The target was UPF0437 protein y4xE.

Target sequence: MTDLEELKQRVQKLQSRAATAKTQLHDLAECLPNYWTEIVAVAEKTFDAFAQLDAAKRELAASENSR

Starting minibinder sequence: SNEEEELVKKLSPEQKDMHRRFIAVINSFVPRIKAKLRSGELSLEGAKNFLTMVAEMIGENLGPKLGKVVADKAIKEIEKVFQ

Co-folded model of the target and the binder:
Amino acid sequence: MTDLEELKQRVQKLQSRAATAKTQLHDLAECLPNYWTEIVAVAEKTFDAFAQLDAAKRELAASENSR
Amino acid sequence: SNEEEELVKKLSPEQKDMHRRFIAVINSFVPRIKAKLRSGELSLEGAKNFLTMVAEMIGENLGPKLGKVVADKAIKEIEKVFQ
């Protein structure tokens, strides 16, 4: 498996994690006010996933351009 | 903003409490978003995508106009990194 292919797989995994976290956040928001204590923690998880995905996409783009 | 205050006035006491809680969540992220923008760890587009998602949640609970106003305010705040 190439270094570029490993980066592509990482982006795909982070896209899936970000989508899952977003869905969890959305589901909790539909239940408000019942789950307020959990919504901050899930929002943190969602933010971390979005940030990791954004960084991985930029790393992939840089690797593709360095060929 | 005056628009945000006018929209909040129309909310029930329970909805006003939700608004306060959503603002607290957004405020908890603003400094971290700014730090990641300064370091280059997060793009402005990525930050806007996250804040827009939060605005959609607010809109579903408290009305789409209020969601947009809150999101636009937060986006203007993080954009100050580039001024």
């Amino acid at each position: 498996m190439t270094d570029l292919e490993e980066l592509k797989q990482r982006v795909q995994k982070l896209q899936s994690r970000a989508a899952t976290a977003k869905t969890q956040l959305h589901d909790l928001a539909e239940c408000l006010p019942n789950y307020w204590t959990e919504i901050v923690a899930v929002a943190e998880k969602t933010f971390d996933a979005f940030a990791q995905l954004d960084a991985a996409k930029r790393e992939l783009a840089a690797s593709e351009n360095s060929r | 903003s005056n628009e945000e205050e006018e929209l909040v006035k129309k909310l029930s006491p329970e909805q006003k409490d939700m608004h306060r809680r959503f603002i607290a969540v957004i405020n908890s992220f603003v400094p971290r978003i700014k730090a990641k923008l300064r370091s280059g760890e997060l793009s402005l587009e990525g930050a806007k995508n996250f804040l827009t998602m939060v605005a959609e949640m607010i809109g579903e609970n408290l009305g789409p106009k209020l969601g947009k106003v809150v999101a636009d305010k937060a986006i203007k705040e993080i954009e100050k990194v580039f001024q």

All structures and binding outcomes here came from prediction, and none was measured.

## Step 1: R32→N and K36→V

R32→N and K36→V removed two positive charges from binder helix 2, where R32 had formed a salt bridge with target E44 and K36 had rested on target F47. Following these substitutions, the binder was predicted to bind more weakly, and the starting sequence remained the working design. The complex could not be modelled reliably, so the lost salt bridge was only one possible cause.

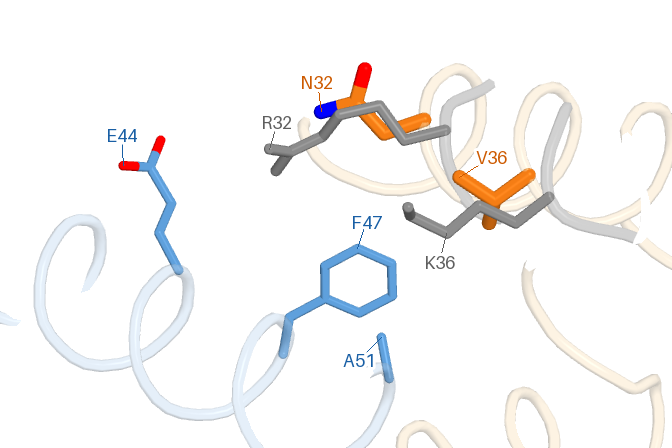
R32→N and K36→V, with the old side chains in gray, the new in orange, and target E44, F47 and A51 in blue. These views use one predicted model apiece and draw its polar contacts as dashes; only those that persist from model to model count as bonds in the text.

## Step 2: K36→R

K36→R exchanged the binder lysine beside target F47 for another long, basic residue. The variant's predicted affinity came out about even with the working design's, and it was not kept. R36 still lay against target F47, suggesting that either side chain could cover the ring.

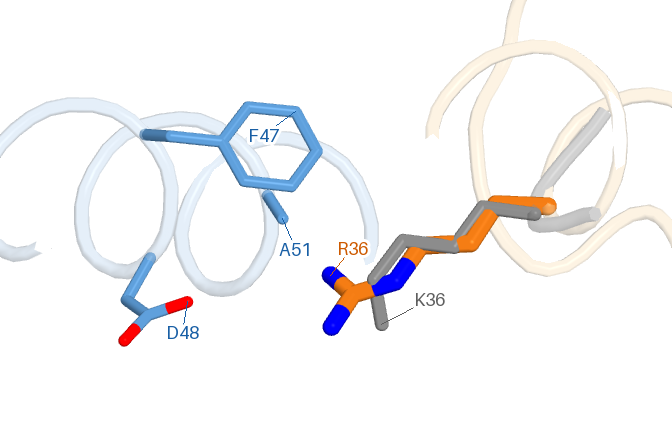
K36→R near target F47, D48 and A51.

## Step 3: R21→Y and K36→V

R21→Y and K36→V replaced helix 2 residues that had touched target W36 and F47, respectively. Predicted binding dropped, and the pair was set aside. No dependable model of the complex emerged. Both weaker variants so far shared the short valine at binder position 36, but its effect was not isolated.

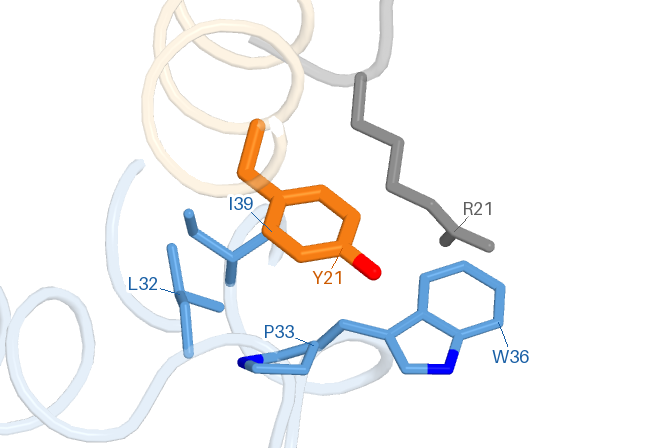
R21→Y near target L32, P33, W36 and I39.

## Step 4: I33→W

I33→W placed tryptophan in helix 2 where isoleucine had met target F47. With this substitution, the binder was expected to bind more weakly, so I33 stayed. The new contacts were uncertain, although the indole may have been too bulky for the space beside the target's ring.

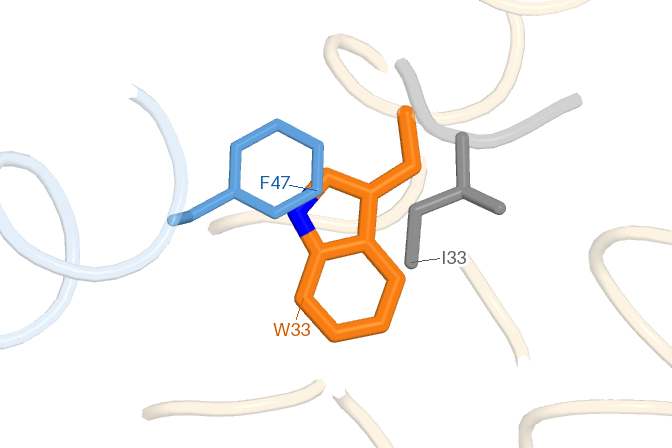
I33→W beside target F47.

## Step 5: F50→L

F50→L removed an aromatic ring in binder helix 3 that had contacted target T46 and F47. Set against the working design, the variant came out behind in computed affinity and was discarded. It could not be placed on the target with confidence, but leucine plausibly filled less of the site.

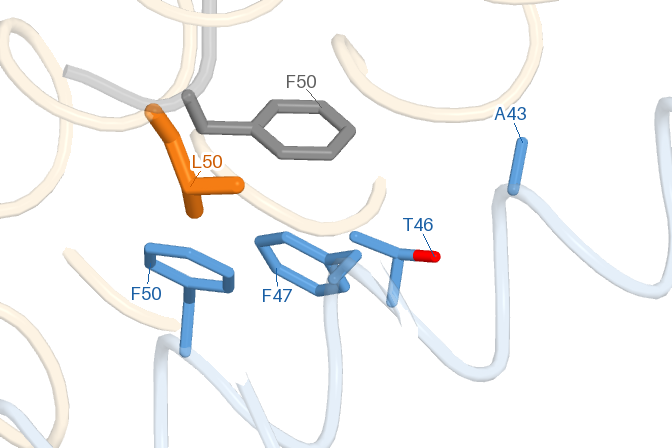
Binder F50→L near target A43, T46, F47 and F50.

## Step 6: F29→L

F29→L shrank a helix 2 residue that had lain across target A43, E44 and F47. Predicted binding rose sharply, and the variant became the working design. L29 still met target A43 and E44, while binder R21, F22 and V25 gained contacts with target L32, A29 and I39, respectively. Binder M53 and M57 lost some contacts. The smaller side chain may have let helix 2 settle more closely against the target.

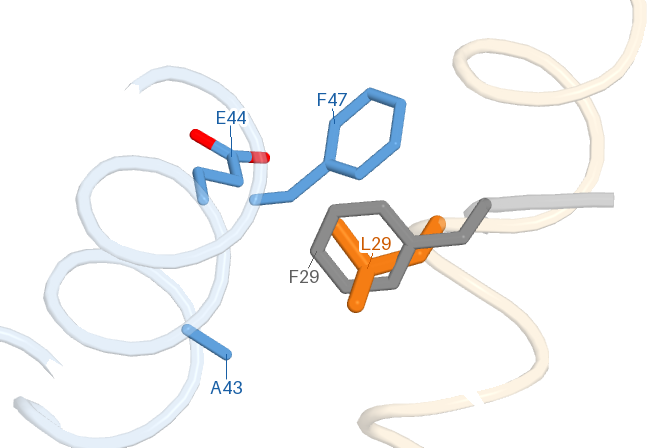
F29→L near target A43, E44 and F47.

## Step 7: G40→A and F50→P

G40→A altered a binder loop residue that had grazed target R58, and F50→P replaced the ring set against target T46, F47 and F50. Following these substitutions, the binder was predicted to bind far more weakly, and neither was kept. A40 had no consistent partner, and P50 reached only target F47. Proline may have distorted helix 3, and alanine may have restricted the loop, but the effects were not separated.

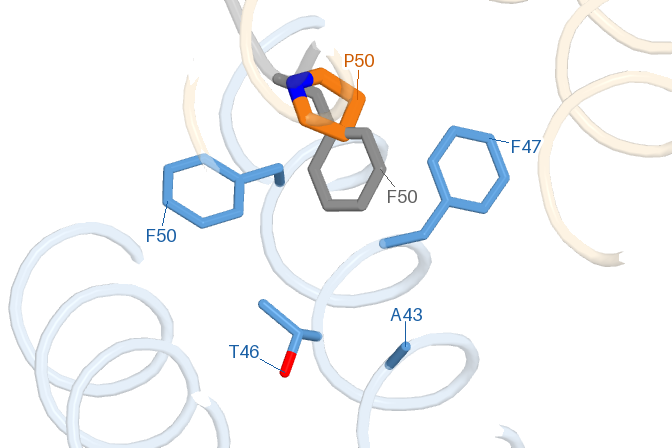
Binder F50→P near target A43, T46, F47 and F50.

## Step 8: D17→F and I33→F

D17→F and I33→F added rings to helix 2 at positions touching target P33 and F47, respectively. The variant's predicted affinity fell behind that of the working design, which was retained. Both contacts persisted and F17 also reached target W36, while binder F22 lost target L32. Crowding at binder position 33 would agree with step 4, though either substitution could have been responsible.

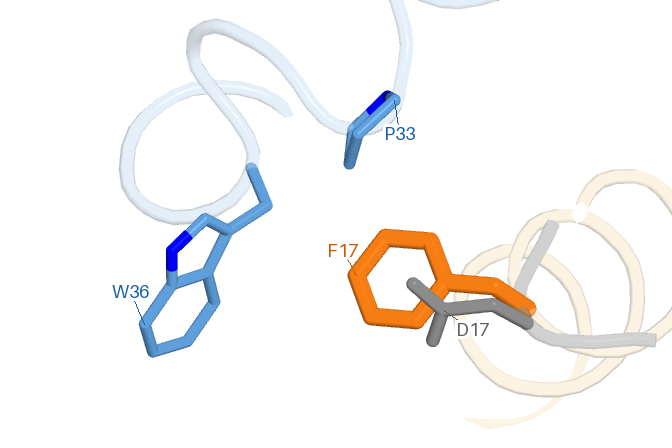
D17→F near target P33 and W36.

## Step 9: M18→I

M18→I put a branched side chain in helix 2 where methionine had touched target L32. Computed binding rose, and I18 joined the working design. It kept that contact, while binder E14 gained target P33 and binder V25 gained target V40 and A43. The more compact residue perhaps seated the helix better along this nonpolar surface.

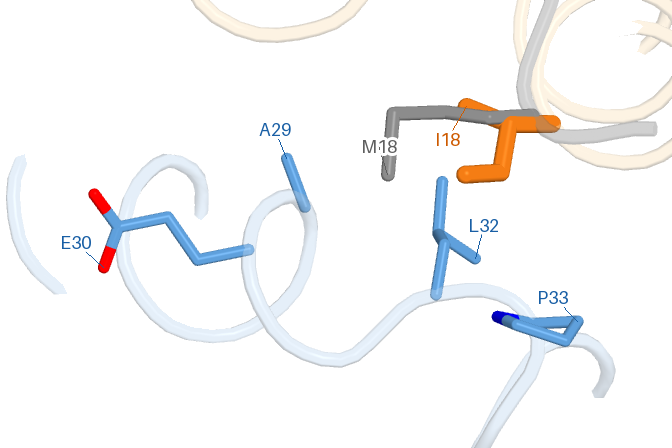
M18→I near target A29, E30, L32 and P33.

## Step 10: R21→L and M57→I

R21→L replaced a helix 2 arginine lying against target L32 and W36, and M57→I a helix 3 methionine against target L25 and H26. With both in place, the binder was predicted to bind more strongly, and the pair was carried forward. L21 retained target W36, I57 kept both partners, and binder M53 gained target L25. Shorter aliphatic residues probably suited these largely hydrophobic patches, although neither substitution was tested alone.

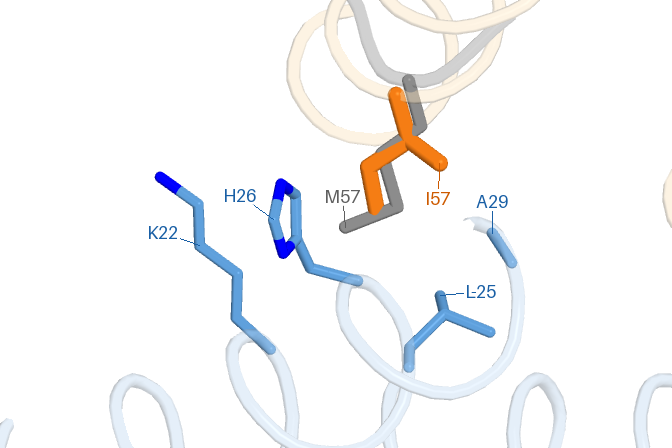
M57→I near target K22, L25, H26 and A29.

## Step 11: L29→F

L29→F restored phenylalanine where the binder's leucine now contacted target A43, E44 and F47. The variant came out behind the working design in modelled affinity, so L29 stayed. F29 touched the same residues, but binder V25 lost target I39 and V40, and binder R32 lost a salt bridge to target D48. In keeping with step 6, the ring appeared to prop its neighbours away from the target.

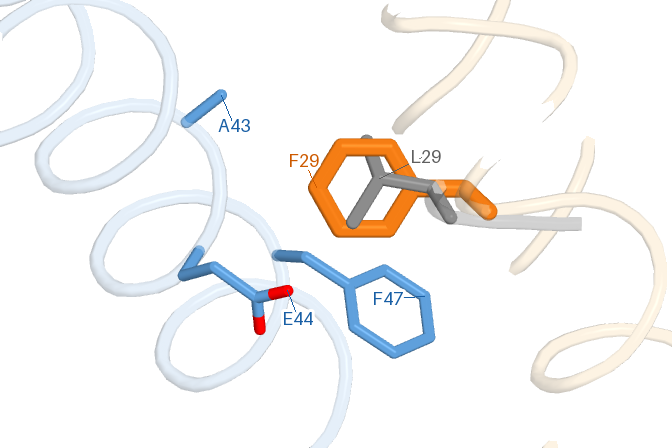
L29→F near target A43, E44 and F47.

## Step 12: H19→Y and N61→Q

H19→Y changed a helix 2 residue with no lasting target contact, and N61→Q lengthened a helix 3 residue that had brushed target A29 and E30. Predicted binding stayed roughly level, and the pair was not adopted. Y19 remained out of steady contact, while Q61 met the same target residues more fully, to no evident benefit.

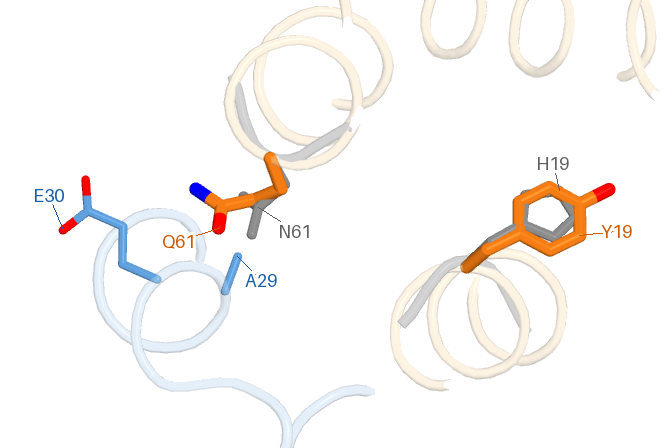
N61→Q and H19→Y, shown with target A29 and E30.

## Step 13: F50→L

F50→L was applied to the current working design, whose phenylalanine sat against target T46, F47 and F50. Following the substitution, the binder was expected to bind more weakly, and phenylalanine was retained. L50 still touched both target rings but no longer reached target T46, suggesting an underfilled site. A new hydrogen bond from binder S28 to target E44 apparently did not compensate.

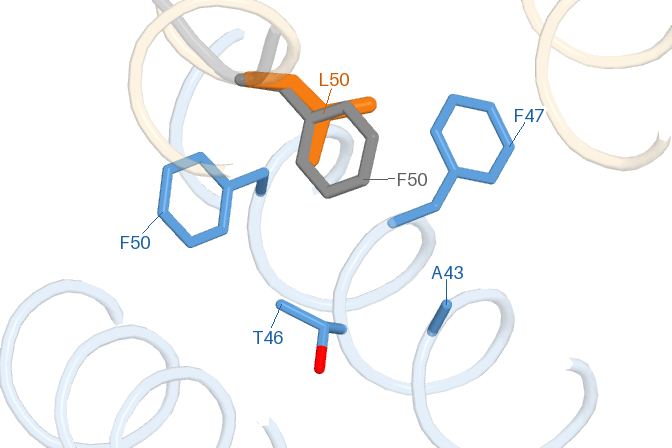
Binder F50→L beside target A43, T46, F47 and F50.

## Step 14: E14→V and E60→Y

E14→V and E60→Y removed two binder acids. E14, in helix 2, had touched target P33, and E60, in helix 3, had hydrogen-bonded to target H26 near the like charge of target E30. Predicted affinity came out about even, leaving the working design unchanged. V14 kept its contact, while Y60 lost the hydrogen bond and leaned on target E30. Relief of charge repulsion may have offset that loss.

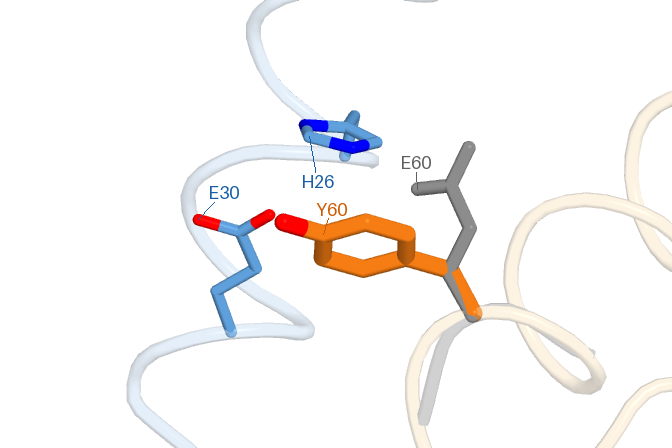
E60→Y near target H26 and E30.

## Step 15: I58→F and N61→Q

I58→F and N61→Q enlarged two helix 3 residues. I58 had made no regular target contact, and N61 had only skimmed target A29 and E30. Predicted binding rose, and both entered the working design. F58 reached target L32 and I39, whereas Q61 stayed marginal. Binder L21 gained target I39 and binder S28 hydrogen-bonded to target E44, while binder F22 lost target A29 and L32. The new ring may have filled a hydrophobic gap, an inference consistent with the level result in step 12, although I58→F was never tested alone.

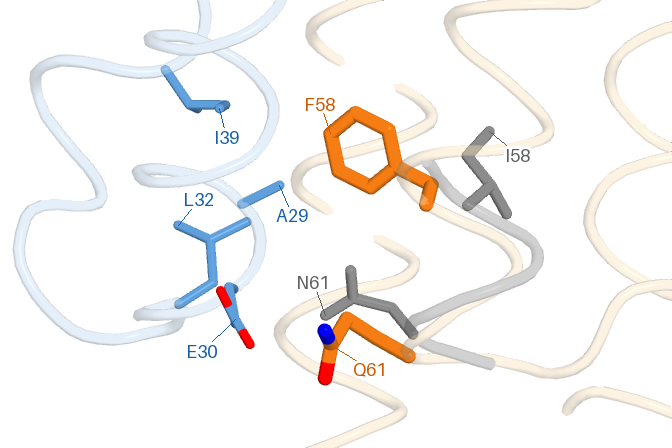
I58→F and N61→Q near target A29, E30, L32 and I39.

## Step 16: M53→V

M53→V shortened a helix 3 residue in contact with target K22 and F50. After this substitution, the binder was predicted to bind about as strongly as before, and M53 was retained. Valine reached both partners, so methionine's extra length seemed unnecessary.

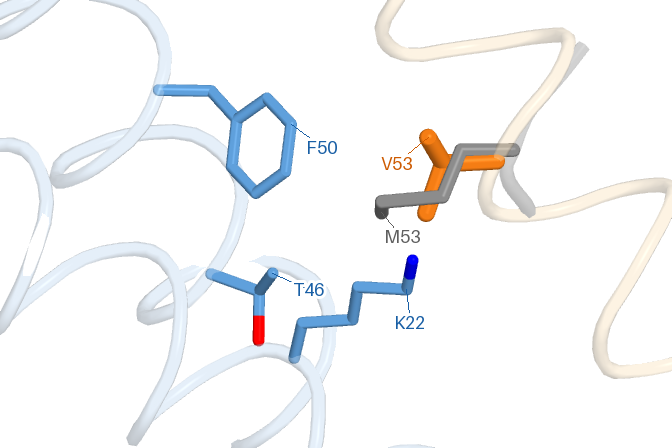
M53→V near target K22, T46 and F50.

## Step 17: L29→K

L29→K introduced a positive charge where the binder's leucine had met target E44 and F47. The variant's computed affinity trailed the working design's, and it was discarded. K29 kept those contacts, touched target A43 and formed a salt bridge with target E44, but binder S28 lost its hydrogen bond to that glutamate. Partly burying the charge probably cost more than the salt bridge returned.

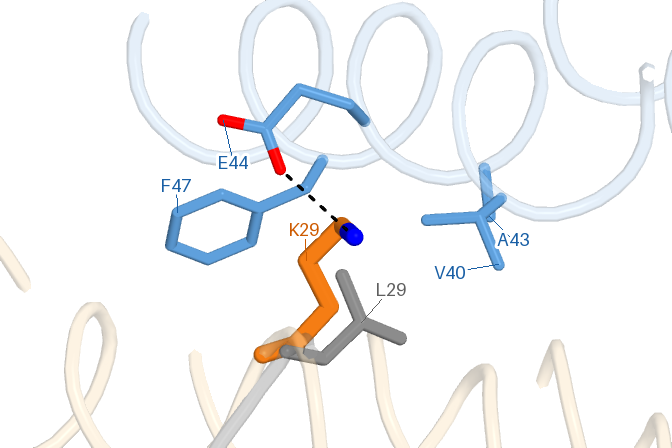
L29→K near target V40, A43, E44 and F47.

## Step 18: E14→M and I33→Y

E14→M and I33→Y replaced helix 2 residues that had touched target P33 and F47, respectively. Predicted binding dropped steeply, and neither was kept. Both new residues retained those partners, so the contacts did not explain the loss. A poor aromatic fit at binder position 33 would match steps 4 and 8, but was not isolated here.

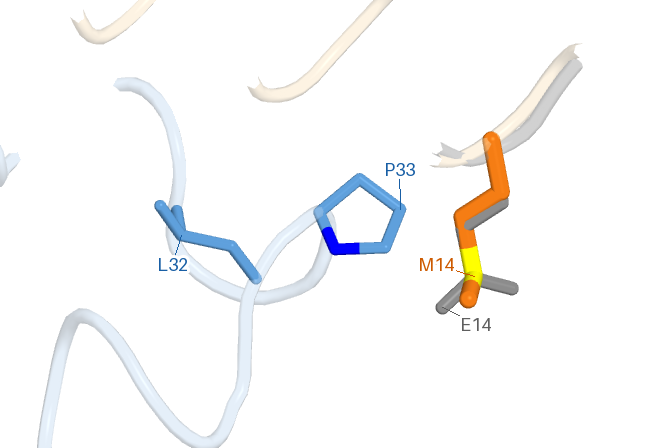
E14→M near target L32 and P33.

## Step 19: G40→Y and E60→H

G40→Y changed the loop glycine whose backbone had hydrogen-bonded to target R58, and E60→H the helix 3 glutamate bonded to target H26. Following these substitutions, the binder was predicted to bind about as strongly as before, and the working design stood. Y40 preserved the backbone bond, which needs no particular side chain. H60 hydrogen-bonded to target E30 instead, possibly an even trade.

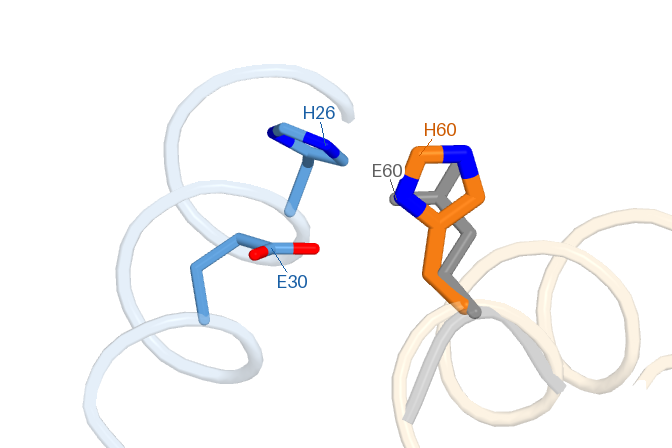
E60→H near target H26 and E30.

## What the predictions favored

The best design came from step 15 and carried M18→I, R21→L, F29→L, M57→I, I58→F and N61→Q. Its predicted binding was far stronger than that of the starting sequence, and its interface was modelled with confidence.

Final sequence: SNEEEELVKKLSPEQKDIHRLFIAVINSLVPRIKAKLRSGELSLEGAKNFLTMVAEIFGEQLGPKLGKVVADKAIKEIEKVFQ

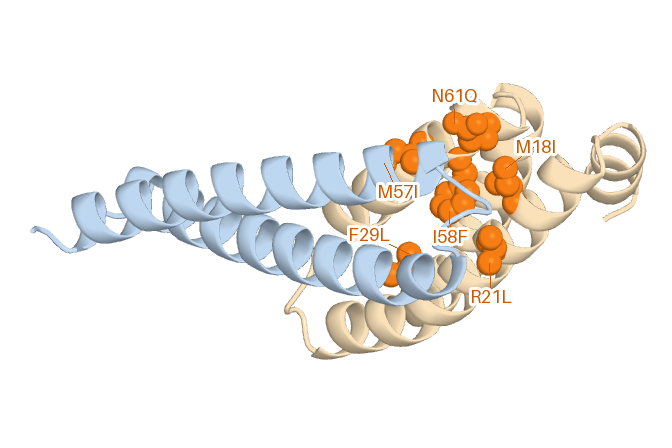
The final complex, with the target in pale blue, the binder in pale orange, and side chains that differ from the start as orange spheres.

The predictions favored a largely hydrophobic binder face with side chains sized to each site. On helix 2, aliphatic I18, L21 and V25 covered the target surface from L32 to A43, while L29 and I33 met target F47. On helix 3, I57 lay against target L25 and H26, and phenylalanines occupied position 50, against target T46, F47 and F50, and position 58, against target L32 and I39.

Polar contacts bordered this face: binder S28 and R32 paired with target E44, and the binder loop at positions 40 to 43 hydrogen-bonded to target D54 and R58. Binder position 36 accepted either lysine or arginine, and positions 14, 19, 40, 53 and 60 each changed in at least one variant with little predicted effect.

The predictions argued against phenylalanine or lysine at binder position 29, and against giving up the ring at position 50. Every variant with an aromatic residue at 33 or valine at 36 also fared worse, although most carried a second substitution. Around target F47, the favored binder residues were leucine at 29, isoleucine at 33, a long basic side chain at 36 and phenylalanine at 50.